A binder for this site on the ascorbate-specific PTS system EIIA component of Lacticaseibacillus paracasei faces mixed chemistry. The target presents greasy side chains (I61, L67, L106, I118) and aromatic rings (Y55, Y58) among polar groups (R54, H69, N94, E126) that are costly to bury without a partner.

Target: MSESIENLIKSEYISLDIDAEDWQDSIRQSMQPLIKNKCILPAYVQACIDNIKRYGPYIVITKNVALAHAEVDKGVLKDAIGIGVLRNPIAFGNSANDPVKYIFSLSVIDSQAHLDAIAELAKLIENPNFLSLLKNSDDVSTVMKGLHLYLAKSRGL

Starting design, a 91-residue helical minibinder: DIEELVAELVRRLFRRLDRRPGISIEIRIAIIILIIEFGKDYKGLYDFIRFILDILDDPDDDPDPDDDEDLLEKIREGLRRYFRARRRRRR

Folding the sequences together gives this model.
């Protein structure tokens, strides 16, 4: 059984007011807390950017939301999920879902072991109240409290 | 050349996913993760893209949201098989 999602999302992995110049800068800044907390190597950030250049803006998975992810062997050190909220939304070139305001960064050593946590992440992203919490909070502790409440509700607790 | 052919197939798959209403975020994330984990296994990646496209292009002409859970289960079972097959090889 994989770790539950609340062990993957931590206060120190969250950035609530990112002022980025372009889509590459938005990825670099949103993933910086994971570098600082030794969850990923800097090379992992570049691998994410390189994959987008190769395959297009596939990481923009729904309206306003991107999921930054790369190959595990490009620098995943520790299981973690980062959350970045952009001050001003940025176009990644995905006409269906642009502009991006929310960047979730996925750092997992064994993706199959975390499929349940990824499913819970998908439910949070689908919840407009959770996205509104991210948009409107200046305080990471408020975000963490809301995260726990939405997870309990999602689990029927 | 095979690398560029596969990259173009991946780009086509993602454009198809962008146009398909009702594809859940969970399914989209799972597809992304598995595509990236294939790396340079171009044969495996081609086979996986064909698997997803065959499911998405079902001529049943029924993109009904009620079918989304059936589609999800087909994809989840396929993903388990692909992941299981890769794990059996000692990595």
């Amino acid at each position: 059984m994989s770790e539950s999602i609340e062990n993957l999302i931590k206060s120190e992995y969250i950035s609530l007011d990112i002022d980025a110049e372009d889509w590459q800068d938005s990825i670099r800044q949103s993933m910086q807390p994971l570098i600082k907390n030794k969850c990923i190597l800097p090379a992992y950030v570049q691998a994410c950017i390189d994959n987008i250049k190769r395959y297009g803006p596939y990481i923009v998975i729904t309206k306003n939301v991107a999921l930054a992810h790369a190959e595990v062997d490009k620098g995943v050190l520790k299981d973690a999920i980062g959350i970045g909220v952009l001050r001003n939304p940025i176009a990644f070139g995905n006409s269906a879902n642009d502009p991006v305001k929310y960047i979730f960064s996925l750092s997992v050593i064994d993706s199959q072991a975390h499929l349940d946590a990824i499913a819970e992440l998908a439910k949070l992203i689908e919840n407009p109240n959770f996205l509104s919490l991210l948009k409107n909070s200046d305080d990471v502790s408020t975000v963490m409290k809301g995260l726990h409440l939405y997870l309990a509700k999602s689990r029927g607790l | 050349d095979i690398e560029e052919l596969v990259a173009e197939l991946v780009r086509r798959l993602f454009r198809r996913l962008d146009r398909r209403p009702g594809i859940s975020i969970e399914i989209r994330i799972a597809i992304i993760i598995l595509i990236i984990e294939f790396g340079k296994d171009y044969k495996g990646l081609y086979d996986f893209i064909r698997f997803i496209l065959d499911i998405l292009d079902d001529p049943d002409d029924d993109p009904d949201p009620d079918d989304d859970e059936d589609l999800l289960e087909k994809i989840r079972e396929g993903l388990r098989r692909y992941f299981r097959a890769r794990r059996r090889r000692r990595r």

All structures and binding changes here are computed predictions, not measurements. Each trial mutates the parent sequence, the best design so far, and is compared with it.

Q: Is this binder improved by F14->H and I33->G?

A: It appears not; predicted binding worsens greatly. In helix 1, H14 keeps the contact with target Y58 and adds hydrogen bonds to N94 and the P57 backbone. In helix 2, G33 loses isoleucine's contacts with target H69 and L106, and may leave a cavity and loosen the helix.

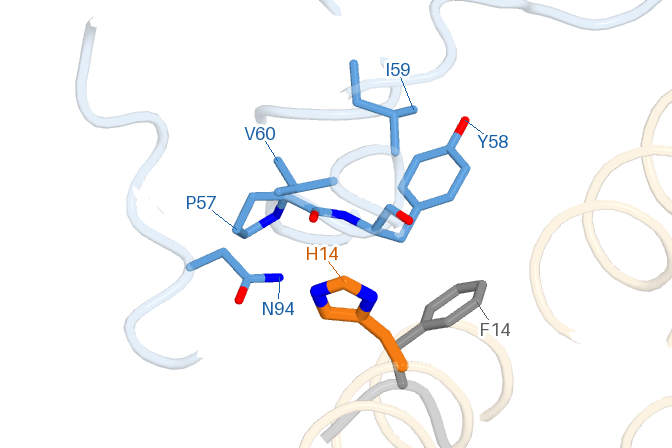
F14->H beside target P57, Y58 and N94, with the old side chain gray, the new one orange and target residues blue. Each close-up shows one of several predicted models, with close polar atoms joined by dashes; the text goes by what most predictions agree on, which may be fewer bonds.

Q: Do I25->V and I35->V make a better binder?

A: Yes, they are predicted to. The smaller V25 still nestles against target T62, A122, I125 and E126, and gains a backbone hydrogen bond to E126, perhaps by sitting closer. Position 35 has no lasting target contact either way, but may contribute indirectly. Both mutations enter the parent sequence.

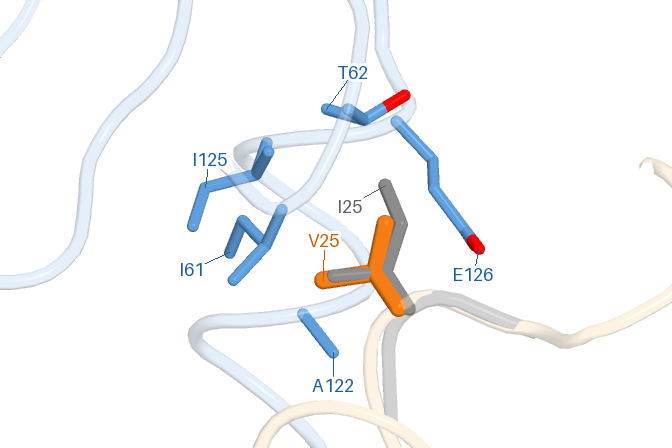
I25->V among target T62, A122, I125 and E126.

Q: Are A7->Y, I33->N and Y42->E deleterious to binding?

A: Yes, they are modelled as deleterious. N33 trades nonpolar contact with target H69 and L106 for a hydrogen bond to H69, possibly poor payment for burying an amide. Y7 reaches target R54 as well as Y55, while binder E3 loses its salt bridge to R54. Position 42 stays off the interface.

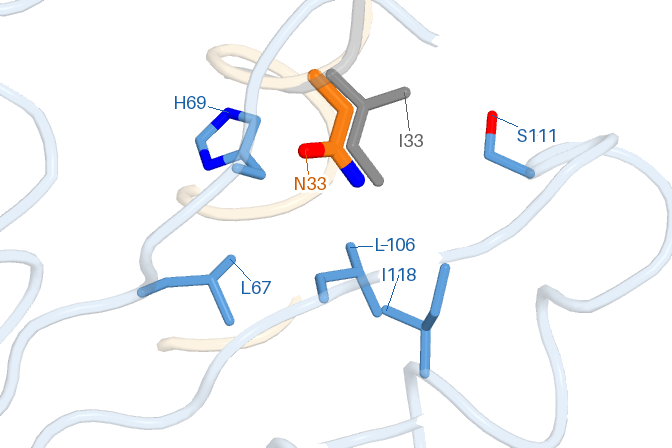
I33->N near target L67, H69 and L106.

Q: Is the binder improved by D18->Q, R28->E and R87->P?

A: It appears not; modelled binding weakens. Q18 loses aspartate's hydrogen bond to target N94, while E28 still lies against target I61. P87 gives up a faint contact with target Q112 and may disturb helix 4.

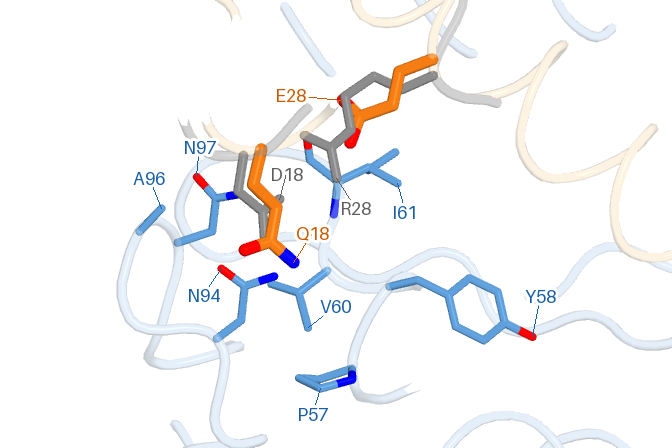
D18->Q and R28->E with target I61 and N94.

Q: Do E3->P, I32->A and I33->V make a better binder?

A: No, predicted binding is about the same, and the parent sequence stays. The salt bridge to target R54 goes, and V33 only grazes target H69 and L106. New backbone hydrogen bonds, linking binder A32 to target H69 and binder R28 to target V60, may compensate.

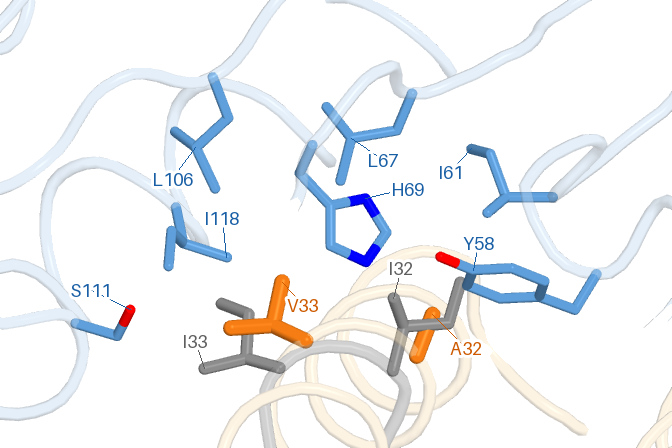
I33->V and I32->A near target Y58, H69 and L106.

Q: Are R11->F, F14->I and D18->M deleterious?

A: Yes, severely so in the prediction. All three new side chains find nonpolar contacts, among target Y55, Y58 and I61. However, hydrogen bonds to the target's R54 backbone and N94 disappear and the binder shifts, suggesting that the original residues help position helix 1.

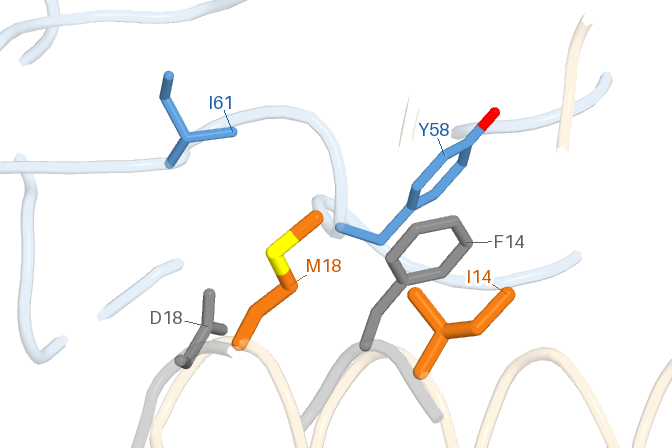
D18->M and F14->I by target Y58 and I61, with the old binder overlaid on the new pose.

Q: Is the binder improved by R28->L, I36->V and R87->F?

A: It appears not; computed binding worsens. L28 keeps the contact with target I61, and F87 settles against target Q112. V36, one carbon smaller than isoleucine, no longer reaches target Y55, which may account for the decline.

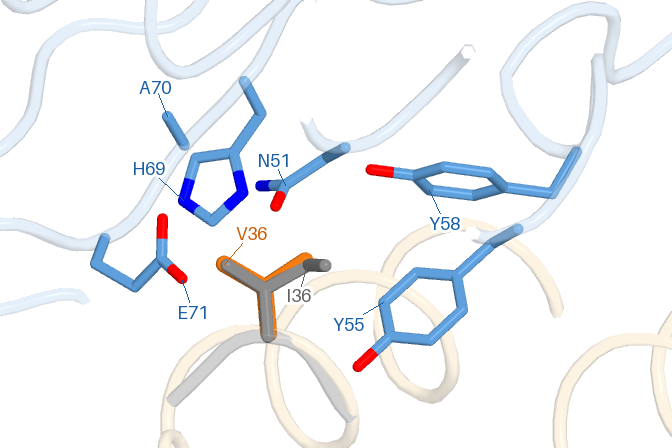
I36->V among target Y55, Y58, H69 and E71.

Q: Do A7->Y and I29->W make a better binder?

A: No, a worse one is predicted. W29 retains target I61, L67 and I118 and adds L121, but binder V25 parts from target I125, hinting at crowding. Y7 again meets target R54 as the salt bridge from binder E3 disappears.

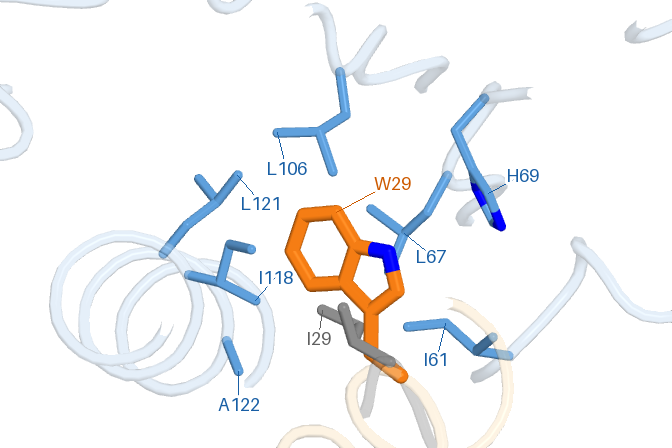
I29->W among target I61, L67, I118 and L121.

Q: Are F14->Y, I33->S and I36->V deleterious?

A: Yes, binding is expected to suffer. Y14 touches both target Y55 and Y58, but V36 loses Y55, and small, polar S33 merely brushes target H69 and L106. Helix 2 probably fills the site less well.

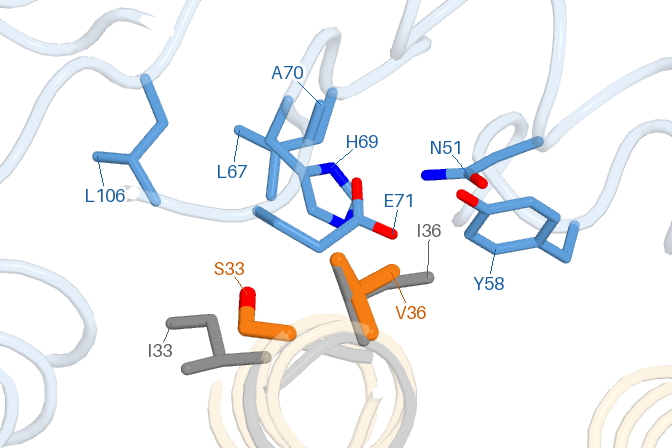
I36->V and I33->S near target Y58, H69 and L106.

Q: Is the binder improved by V10->M and R11->W?

A: It appears not; predicted affinity falls. M10 rests on target Y55 as valine does. W11 hardly reaches that ring and loses arginine's hydrogen bond to the target R54 backbone, so bulk seems a poor substitute for a flexible donor.

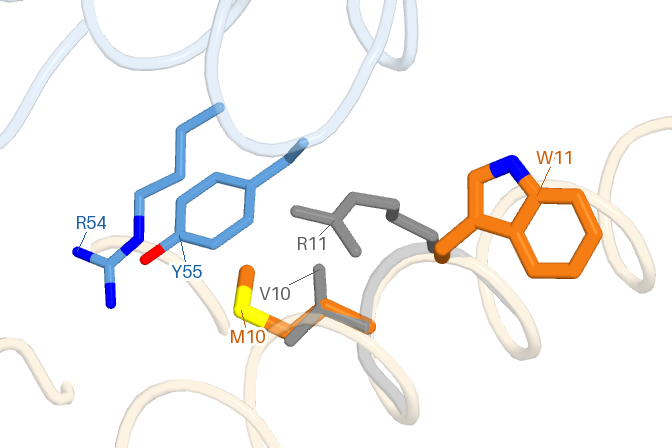
R11->W and V10->M beside target R54 and Y55.

Q: Do D18->S, I33->L and Y42->P make a better binder?

A: No, it is modelled as worse. S18 and L33 keep their predecessors' partners, and position 42 has none, so their contacts do not explain it. Proline may distort helix 3. Elsewhere, binder K40 gains a salt bridge to target D73, but binder E3, A7 and I36 lose target R54, Y55 and H69, respectively.

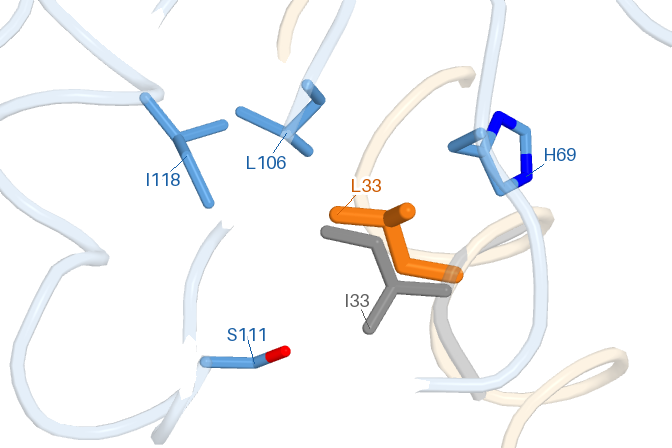
I33->L near target H69 and L106.

Q: Are D18->F, R28->E and F83->V deleterious?

A: Yes, according to the prediction. F18 exchanges the hydrogen bond to target N94 for contact with Y58 and I61. E28 and V83 only skim target I61 and Q112, respectively, so the losses may outweigh the new ring's contribution.

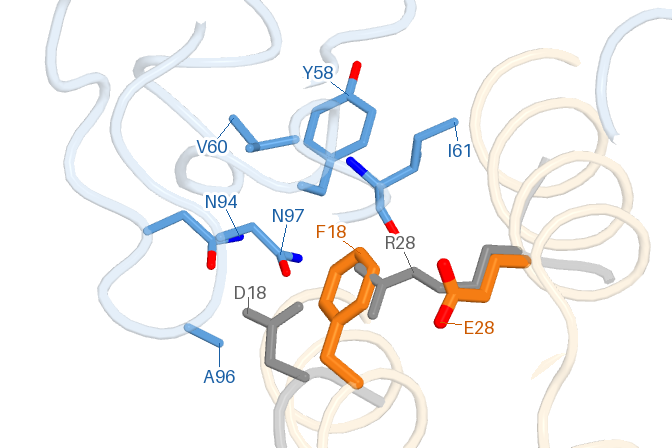
D18->F and R28->E with target Y58, I61 and N94.

Q: Is the binder improved by V10->S, D68->Q and L79->M?

A: It appears so; predicted binding strengthens. Unlike leucine, M79 engages the target, through a backbone hydrogen bond to Q112 that may help seat helix 4. S10 still touches target Y55, and position 68 stays off the interface. Binder E26, R28 and I33 also gain contacts, and no single mutation can be credited. All three join the parent sequence.

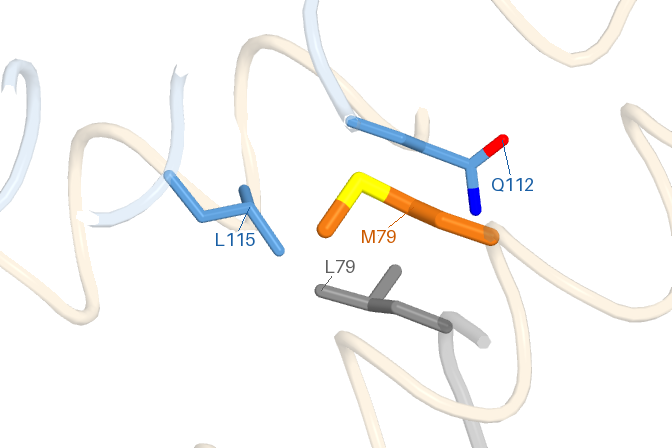
L79->M by target Q112 and L115, with the old binder overlaid on the new pose.

Q: Do E26->L, I32->A and F83->I make a better binder?

A: No, a worse one is expected. All three keep their partners, while L26 adds target I118 and A32 a backbone hydrogen bond to target H69. The cost may be indirect: binder R28 loses its hydrogen bond to target I61, and binder I33 leaves target S111.

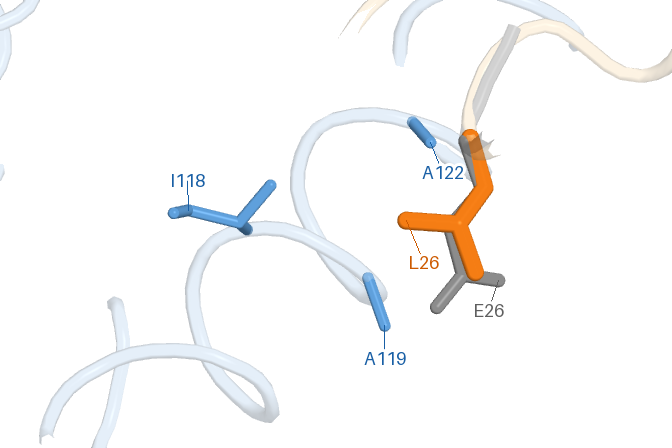
E26->L beside target I118, A119 and A122.

Q: Are F14->V, D18->E and I32->V deleterious?

A: Yes, predicted binding drops sharply. F14 spans target Y55 and Y58, whereas V14 reaches only Y58. E18 keeps the bond to target N94 and V32 adds target I61 and H69, but binder E37 loses its hydrogen bond to H69. That loss and the missing ring are plausible causes.

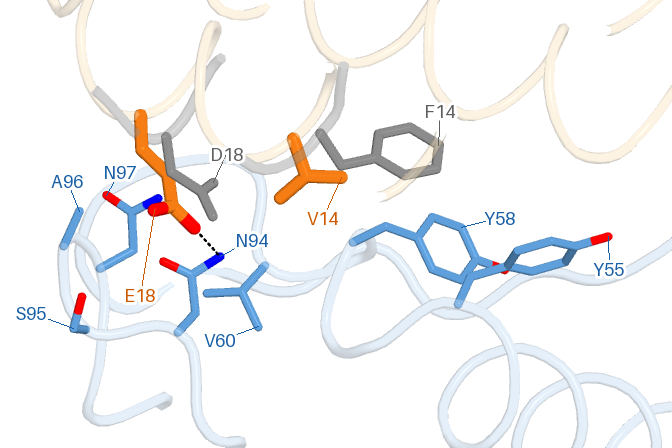
D18->E and F14->V near target Y55, Y58, N94 and A96.

The best design overall carries V10->S, I25->V, I35->V, D68->Q and L79->M: DIEELVAELSRRLFRRLDRRPGISVEIRIAIIILVIEFGKDYKGLYDFIRFILDILDDPDDDPDPDDQEDLLEKIREGMRRYFRARRRRRR

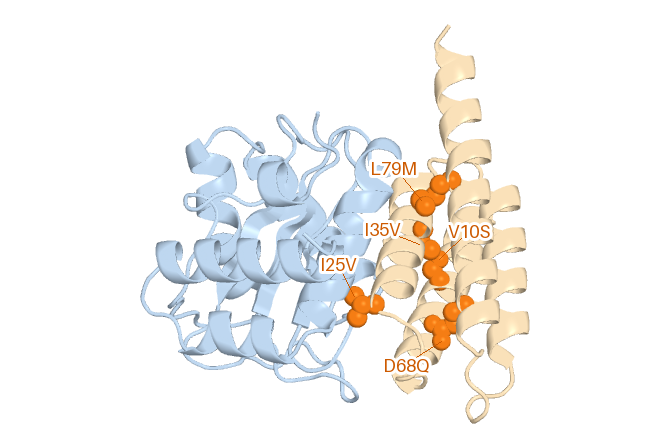
The final complex, with the target pale blue, the binder pale orange and side chains that differ from the start as orange spheres.

The predictions favor medium-sized, branched hydrophobic residues along binder helix 2, though every trial combines mutations, so individual preferences are inferences. Binder V25 fits by target A122 and I125, I29 by target I61, L67 and I118, I33 by target L106, and I36 by target Y55 and Y58. Alongside them, binder R28 hydrogen-bonds to the target I61 backbone, and binder E37 to target H69 and S111.

On helix 1, they favor an aromatic F14 against the target's tyrosines, with E3, R11 and D18 making polar links to target R54 and N94. On helix 4, they favor M79 and F83 beside target Q112.

They argue against replacing binder F14, R11, D18 or R28, enlarging I29 to tryptophan, shortening I36, or putting glycine or a polar residue at position 33. Extra contacts alone do not ensure better predicted binding, especially when existing ones are displaced.